# Refining a helical minibinder against an archaeal DJ-1/PfpI protein

A tyrosine in a surface loop is the only aromatic residue at this binding site. Beside it lie polar loop residues and a helix that exposes isoleucines among positively charged side chains. The site belongs to a DJ-1/PfpI domain-containing protein from a Micrarchaeota archaeon, and the design set against it was a 71-residue minibinder.

Target sequence: MRALIISNHKGVTDREITVIRKALERAGHTAKLASLTRNSILTKEGTEFKPDFAIFEVNPDFFDAVFVVGEGAAEFAGRRDVLSVVRAIALRGKVCGGITNGPLVLGAAGILGGKKATVYPKREAIKELIQDNARYSNEHVVSDGNIVTADDPESIEDFVKEVLQHI

Starting binder: SFSHLPSDEARALYAELDAIDDVYIDEIIDLFEEVKASKDPKRRAELMAEVERVDDANAVVRNSLRELKAQ

Modelled complex:
């Protein structure tokens, strides 16, 4: 399985990237990192990660899974270039997920209609998710079909445990 | 469908429906707080059924908001 992790250049924790990447690699899968540009991602802890791709360089057909991570991902809900990549990967029936504000991007990409989902428990985020026709649940990790969502970075290990059930 | 409404009327209707949607969203959030506070499984199931009813009732409002936004 080939997975794409999408993060903004800021507003992500180390673990939202590293826990996903390590778990997938340990299970024999490939994980690649993308952001809006190839500039480094600076995490909240001050770690730098260089993306493998800028979003415009991504060919969605090479990926079986997509994960949108971080508080900073909320800005991507208004970016058609990011949404088209997420939608193209997710529509092929593989696993897709979002953590923290990543679920807002899944919602904006139009893949959460009628699905149970969670998001960072802030009123504005919950409203946005519901307005994209998700069935909001205030659980730490929610799975519905091939969609896995989680509320915040502290749920990253339970998120990944659930993701691995779909691989 | 709202595609032929003048801009002023479409904006006013959007604001009215958005206020209704806010009431539903607040209701859903409050119901989930009650679910978290309840220890009785029967009460929790009743609250979750109410969440589903509120969500379903609000779907028409959300669809109308989406149509108005698209013009």
């Amino acid at each position: 399985m080939r997975a794409l992790i999408i993060s903004n250049h800021k507003g992500v924790t180390d673990r939202e990237i590293t826990v996903i990447r390590k778990a997938l690699e340990r299970a024999g899968h490939t994980a690649k990192l993308a952001s809006l540009t190839r500039n480094s991602i600076l995490t909240k802890e001050g770690t730098e990660f260089k993306p493998d791709f800028a979003i415009f360089e991504v060919n969605p057909d090479f990926f079986d899974a997509v994960f949108v991570v971080g508080e900073g991902a909320a800005e991507f809900a208004g970016r058609r270039d990011v949404l088209s990549v997420v939608r193209a990967i997710a529509l092929r029936g593989k696993v897709c997920g979002g953590i923290t504000n990543g679920p807002l991007v899944l919602g904006a990409a139009g893949i959460l209609g009628g699905k149970k989902a969670t998001v960072y428990p802030k009123r504005e985020a919950i409203k946005e998710l519901i307005q994209d026709n998700a069935r909001y649940s205030n659980e730490h990790v929610v799975s519905d079909g091939n969609i896995v969502t989680a509320d915040d970075p502290e749920s990253i290990e339970d998120f990944v445990k659930e993701v691995l059930q779909h691989i | 469908s709202f595609s032929h409404l003048p801009s002023d009327e479409a904006r006013a209707l959007y604001a009215e429906l958005d206020a209704i949607d806010d009431v539903y969203i607040d209701e859903i959030i409050d119901l989930f707080e009650e679910v978290k506070a309840s220890k009785d499984p029967k009460r929790r199931a009743e609250l979750m059924a109410e969440v589903e009813r509120v969500d379903d009732a609000n779907a028409v409002v959300r669809n109308s908001l989406r149509e108005l936004k698209a013009q």

Binding was never measured, and every structure and effect described here came from computational prediction.

In the starting model, the binder's first helix laid Ile25, Ile28 and Ile29 against the target's helix and Phe32 against the loop containing the target's Tyr136. Its Asp22 and Asp26 paired with the target's Lys127 and Arg123. From the second helix, Asp55 and Asp56 reached the target's Arg135, while Arg62 hydrogen-bonded to the Ile130 backbone and to Asn133.

Each variant was built on and compared with the parent, meaning the best design up to that point. Replacements always refer to binder residues.

## Asp55→Ser

Asp55, on the second helix, formed a salt bridge with the target's Arg135. With serine in its place, the modelled interface improved greatly, and this variant became the parent.

Ser55 packed against Arg135, while the binder's Glu52 took up a salt bridge to it. The binder's Glu33 also paired with the target's Arg123, and Arg62 gained a hydrogen bond to the backbone of the target's Gln131. Packing of Ile28 and Arg62 against the target's Ile130 was lost. Removing a charge from a crowded acidic cluster may have let the binder settle into a better position.

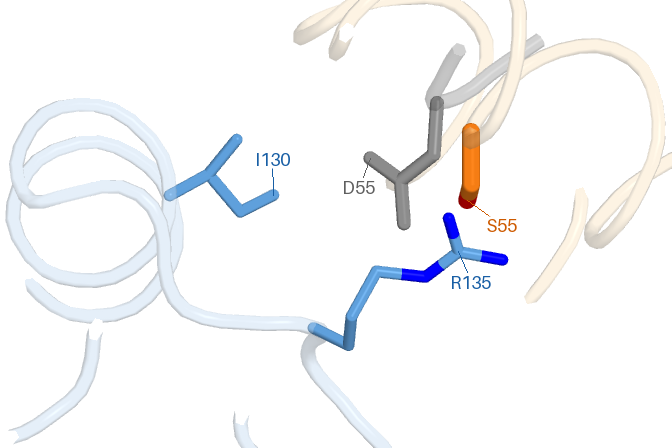
Asp55→Ser near the target's Ile130 and Arg135, with the old side chain in gray, the new one in orange and target residues in blue. Throughout, dashed lines are the polar contacts of just the one model drawn; only those that persist from model to model count as bonds in the text.

## Ile29→Val and Glu33→Lys

On the first helix, Ile29 packed against the target's Arg123 and Ile126, and Glu33 paired with Arg123. Replacing both made predicted binding much weaker, so the parent was kept.

Val29 retained the same partners and the binder's Ile28 regained the target's Ile130, but Lys33 found no lasting contact. A positive charge facing an arginine is a plausible cause, although its effect could not be separated from that of the smaller valine.

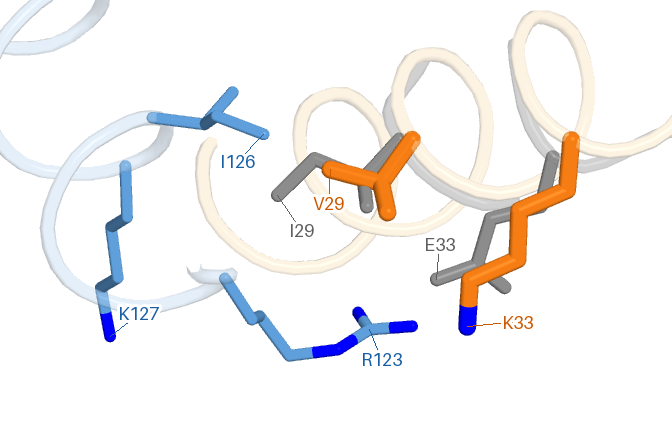
Ile29→Val and Glu33→Lys beside the target's Arg123, Ile126 and Lys127.

## Ile25→Leu

Ile25 rested on the target's Lys127, Ile130 and Gln131. When it became leucine, the modelled interface deteriorated sharply, and the replacement was dropped.

Leu25 touched the same residues, and the binder's Asp26 and Ile29 even gained contacts with Lys127, so the contacts did not explain the loss. Leucine branches one carbon farther from the backbone than isoleucine, and that shape may have fitted this patch less closely.

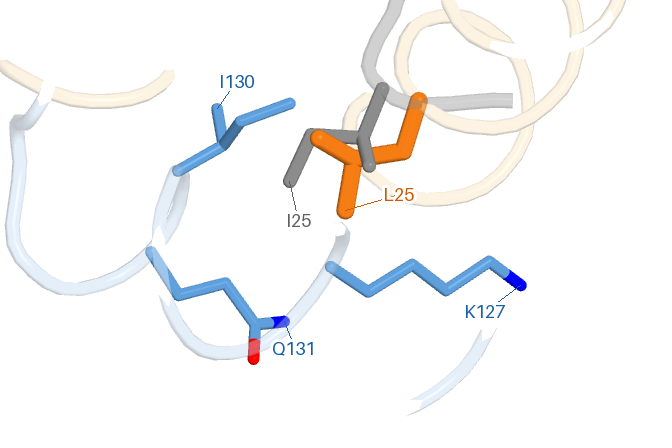
Ile25→Leu against the target's Lys127, Ile130 and Gln131.

## Ile29→Leu

This variant changed Ile29 alone, where it lay against the target's Arg123 and Ile126. Predicted binding was weaker, and isoleucine stayed.

Leucine kept both packing partners, but the salt bridge from the binder's Glu33 to Arg123 disappeared. The side chain at position 29 may help to hold that arginine where the glutamate can reach it.

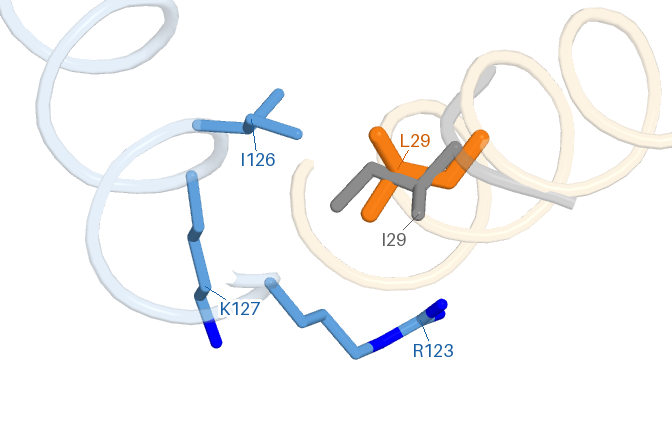
Ile29→Leu next to the target's Arg123, Ile126 and Lys127.

## Asn58→Ala

Asn58, on the second helix, only grazed the target's Ile130. Alanine here gave much weaker predicted binding and was not kept.

Ala58 had no steady contact with the target, and the binder's Glu33 again lost Arg123. So light a touch hardly accounted for so large an effect. The asparagine may have supported the arrangement of the binder's helices.

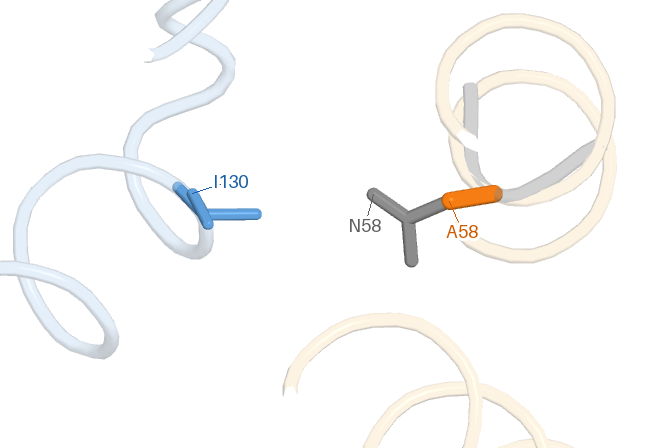
Asn58→Ala near the target's Ile130.

## Asp21→Leu

In the parent, Asp21 on the first helix just brushed the target's Gln131. The modelled interface deteriorated badly with leucine, leaving the parent unchanged.

Leu21 did not engage the target, and the binder's Glu33 parted from Arg123. A bulky hydrophobic group was probably ill suited to this polar edge, where it found no target surface to pack against.

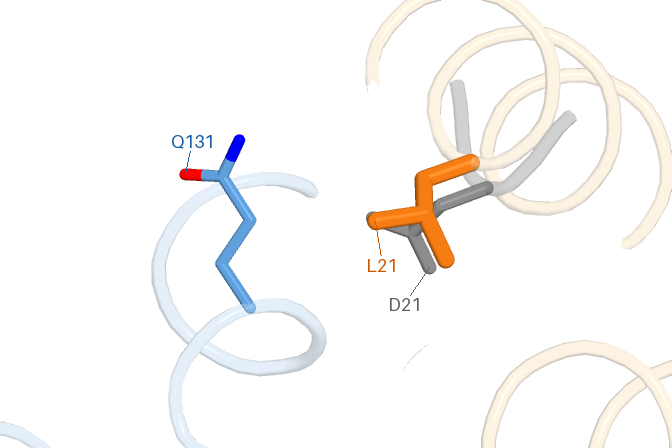
Asp21→Leu beside the target's Gln131.

## Arg66→Leu

Arg66, late in the second helix, hydrogen-bonded to the target's Asn133. Its replacement with leucine weakened predicted binding and was discarded.

Leu66 made no stable target contact, and changes spread along the first helix. The binder's Asp18 reached the target's Lys127 and Gln131, and Asp22 reached Arg123. Meanwhile Asp30 and Glu33 lost their salt bridges to Arg123, and Ile29 left the target's Ile126. This pattern suggested that the binder had shifted as a whole, though it did not reveal why.

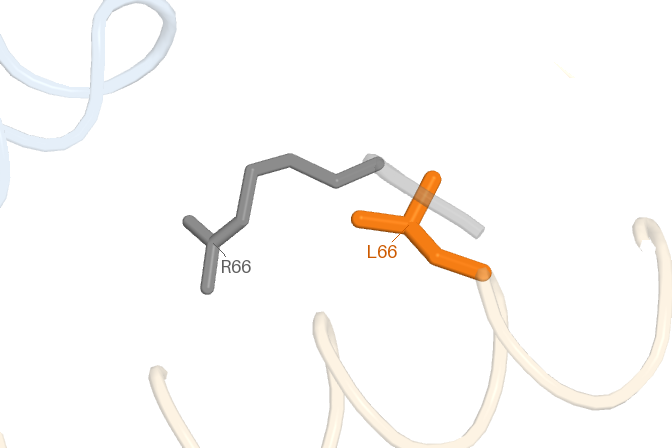
Arg66→Leu, with the old binder laid onto the new pose and no target residue close enough to be drawn.

## Asp22→Tyr

Asp22, on the first helix, formed a salt bridge with the target's Lys127. With tyrosine there, the modelled interface deteriorated, so aspartate was retained.

Tyr22 hydrogen-bonded to the target's Gln131 instead. That neutral bond apparently did not make up for the lost charge pair on such a positive stretch of the target.

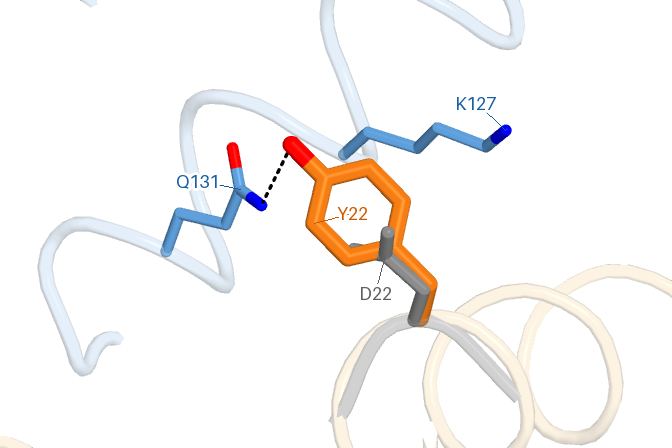
Asp22→Tyr near the target's Lys127 and Gln131.

## Ile29→Tyr

Here an aromatic ring replaced Ile29, which packed on the target's Arg123 and Ile126. Predicted binding fell below that of the parent, which remained in place.

Tyr29 kept those partners and the binder's Ile28 touched the target's Ile130, but Glu33 lost Arg123, just as it had with Leu29. Position 29 seemed to need a particular shape, which neither extra bulk nor similar hydrophobicity supplied.

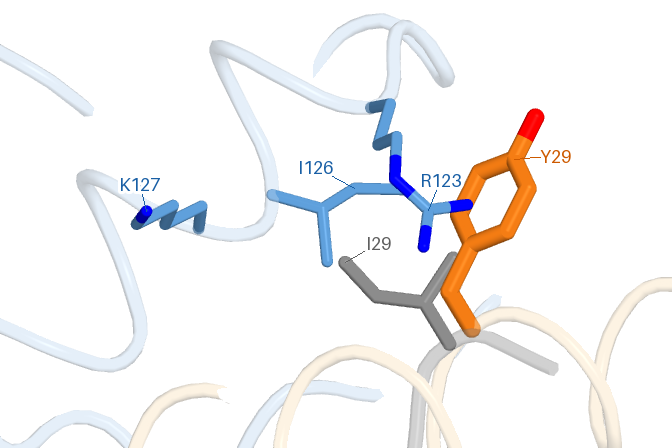
Ile29→Tyr against the target's Arg123, Ile126 and Lys127.

## Phe32→Leu

Phe32, on the first helix, lay across the target's Tyr136, Ser137 and Asn138. Leucine made predicted binding weaker and was not carried forward.

Leu32 packed only on Tyr136, with a backbone hydrogen bond to Asn138. The binder's Ile29, Asp30 and Glu33 all lost the target's Arg123, while Asp22 gained it and Asp21 bonded to Gln131. The broad, flat ring probably covered the loop better and steadied the helix along the target.

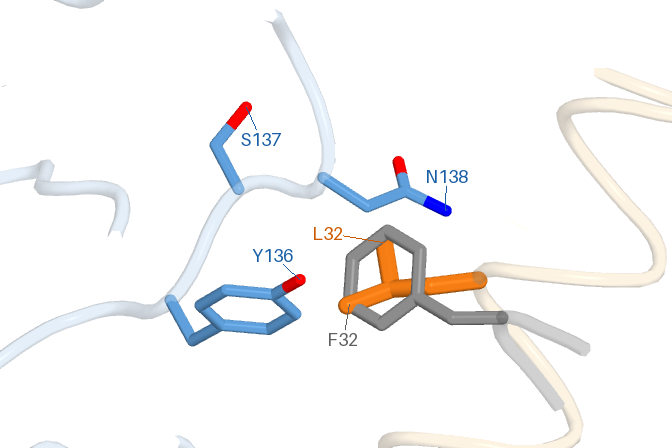
Phe32→Leu beside the target's Tyr136, Ser137 and Asn138.

## Glu27→Arg and Arg66→His

Glu27, on the first helix, had no regular target contact, whereas Arg66 hydrogen-bonded to the target's Asn133. With both replaced, the modelled interface improved, and the pair passed into the new parent.

Neither Arg27 nor His66 held a steady contact with the target, so the contacts left the gain unexplained, and neither replacement could be credited alone. The result did suggest that the bond from position 66 was dispensable, and that Leu66 had suffered from more than its loss.

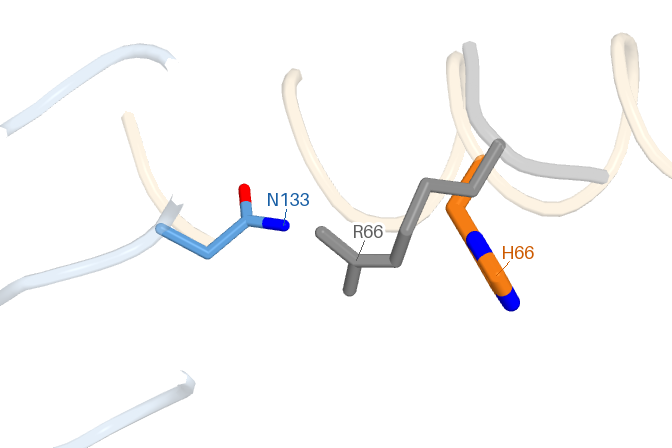
Arg66→His near the target's Asn133.

## Glu52→Ala

Glu52, on the second helix, had paired with the target's Arg135 since the introduction of Ser55. Trimming it to alanine weakened predicted binding, and the glutamate stayed.

Ala52 made only glancing contact with Arg135. The missing salt bridge was the likely cause. Together with the result at position 55, this suggested that the placement of acids around that arginine mattered more than their number.

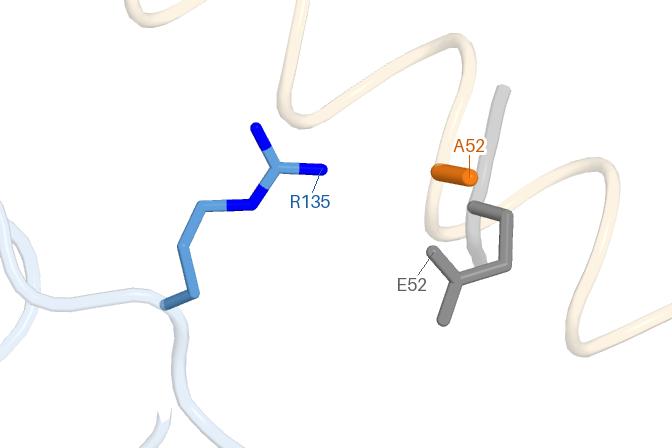
Glu52→Ala next to the target's Arg135.

## Ala57→Glu

Ala57 sat on the second helix without a steady target contact. Glutamate left predicted binding about the same and was not adopted.

Glu57 did not engage the target either. An added negative charge presumably offered little without a partner in reach.

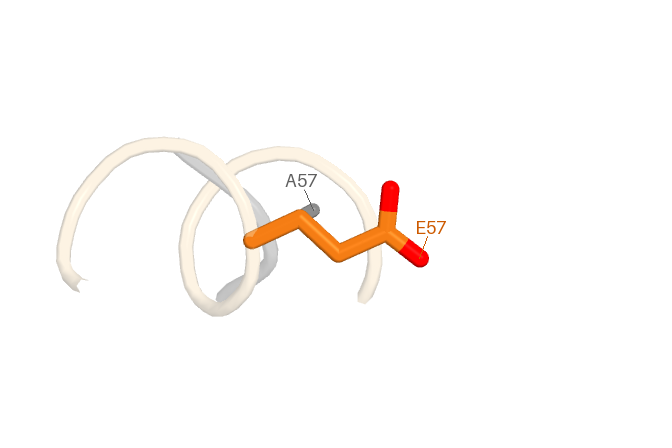
Ala57→Glu, with no target residue close enough to be drawn.

## Ser64→Ala

Ser64, farther along the second helix, had no lasting contact with the target. The modelled interface was essentially unchanged by alanine, and the parent stood.

Ala64 also stayed clear of the target. Alanine generally favors helices more than serine does, but any such benefit did not show here.

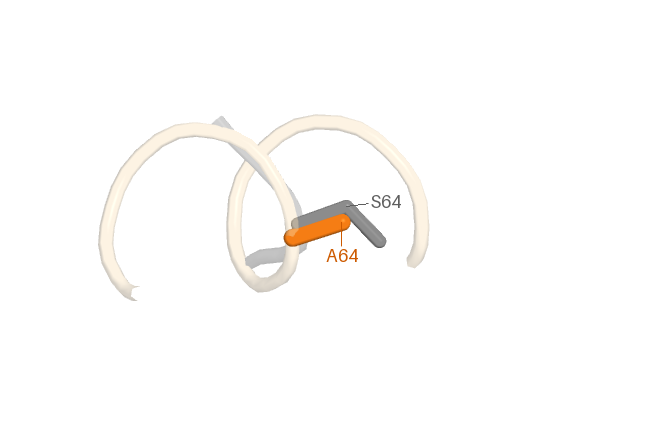
Ser64→Ala, with no target residue near enough to be shown.

## Asp21→Ser

This variant put serine in place of Asp21, which lightly touched the target's Gln131. Predicted binding was stronger, and the variant became the parent.

Ser21 had no steady target contact, but the binder's Ile29 extended its packing to the target's Lys127. The benefit therefore appeared to be indirect. Given the result with leucine, a small, neutral, polar side chain may have suited this edge by staying hydrated while letting the helix settle.

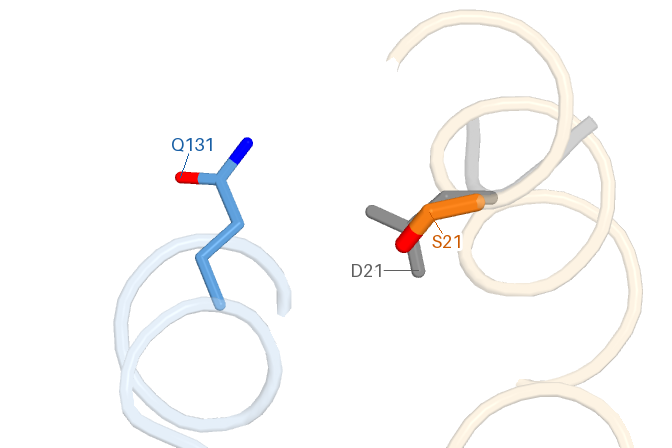
Asp21→Ser beside the target's Gln131.

## Pro6→Ser

Pro6 lay in a loop near the binder's amino terminus and had no steady target contact. Serine made no appreciable difference to predicted binding, so proline remained.

Ser6 likewise did not engage the target, and any added flexibility was probably too remote to matter.

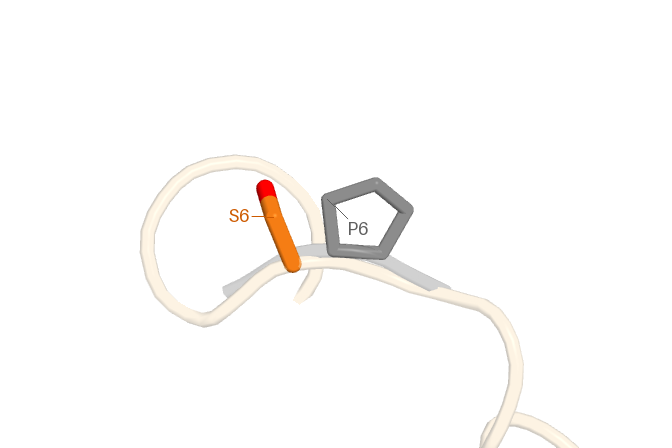
Pro6→Ser, with no target residue close enough to be drawn.

## Ile29→Tyr and Arg62→Lys

Ile29 now packed on the target's Arg123, Ile126 and Lys127. Arg62 lay against the target's Gln131 and hydrogen-bonded to its backbone and to Asn133. Replacing both caused the modelled interface to deteriorate severely, and the parent was kept.

The prediction gave no reliable placement for the binder, so new contacts could not be assigned. Tyr29 had already been unfavorable in an earlier parent, and lysine lacks arginine's branched array of hydrogen-bond donors. Both may have contributed, but Lys62 was never tested alone.

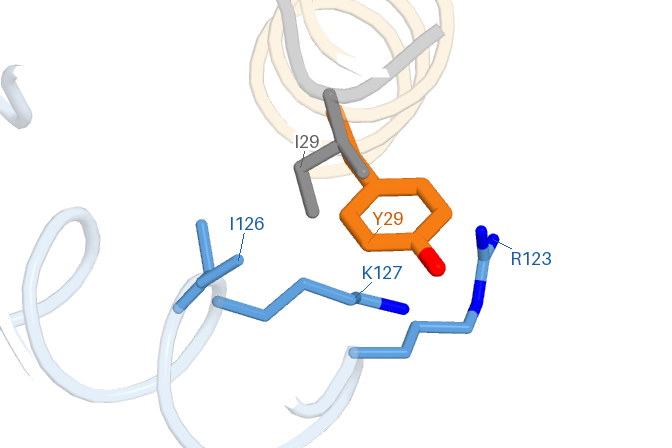
Ile29→Tyr with the target's Arg123, Ile126 and Lys127.

## Ala57→Glu with Ser21 present

Ala57, still without a steady target contact, was changed to glutamate in the newer parent. Predicted binding again held roughly level, and alanine stayed.

Glu57 found no partner on the target, consistent with a position outside the interface.

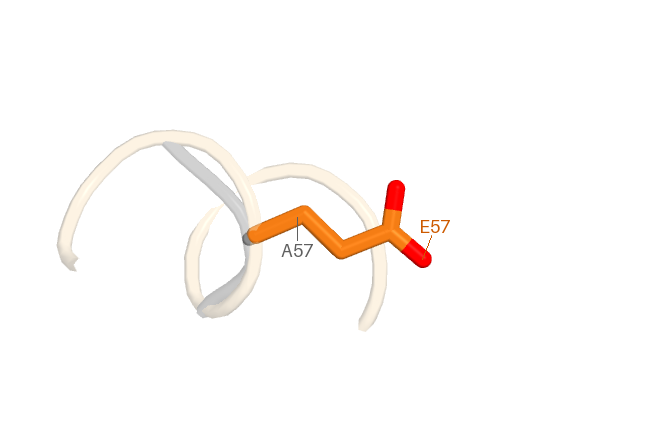
Ala57→Glu, with no target residue near enough to be shown.

## Ser64→Ala with Ser21 present

Ser64, which also remained off the target, was again replaced with alanine. The modelled interface neither improved nor deteriorated noticeably, and the replacement was set aside.

Ala64 formed no lasting target contact, so the serine hydroxyl seemed unimportant to the interface.

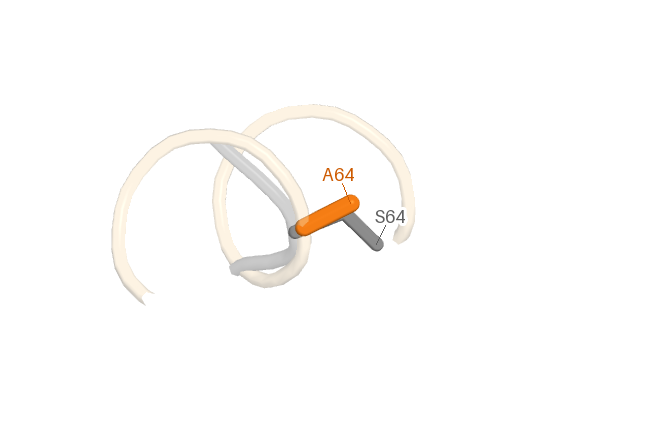
Ser64→Ala, with no target residue close enough to be drawn.

## The resulting design

The best design carried Asp21→Ser, Glu27→Arg, Asp55→Ser and Arg66→His. Its interface was modelled with confidence, and its predicted binding was much stronger than that of the starting binder.

Final binder: SFSHLPSDEARALYAELDAISDVYIDRIIDLFEEVKASKDPKRRAELMAEVERVSDANAVVRNSLHELKAQ

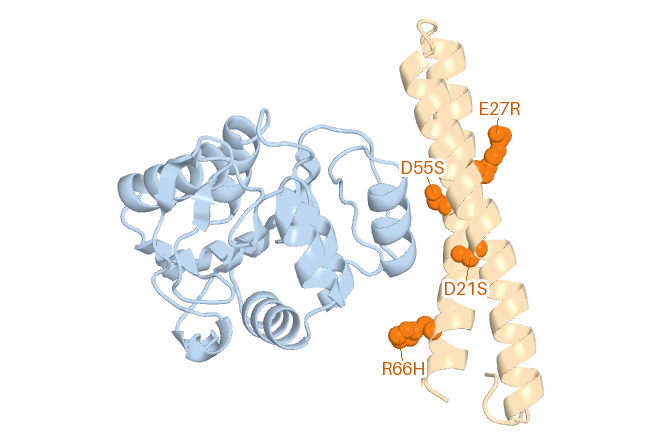
The whole final complex, with the target in pale blue, the binder in pale orange and side chains that differ from the start as orange spheres.

## What this target wants from a binder

The predictions favored closely fitted hydrophobic residues along the binder's first helix. Isoleucine was preferred at position 25, against the target's Lys127, Ile130 and Gln131, and at position 29, against Arg123, Ile126 and Lys127. Phenylalanine was preferred at position 32, across the loop from Tyr136 to Asn138. Even leucine weakened predicted binding at each of these positions.

Around this core, the models favored acids aimed at the target's positive charges: Asp22 for Lys127, Asp26, Asp30 and Glu33 for Arg123, and Glu52 and Asp56 for Arg135. Single replacements supported the value of Asp22 and Glu52, and loss of the Glu33 salt bridge accompanied many of the poorer variants. The binder's Arg62 supplied hydrogen bonds to the target's Gln131 backbone and Asn133, though its individual contribution was not isolated.

At the margins, the predictions preferred serine to aspartate at binder positions 21 and 55, and asparagine to alanine at 58. They argued against leucine at the polar positions 21 and 66, tyrosine at 22 or 29, and giving up an acid that already had a well-placed partner.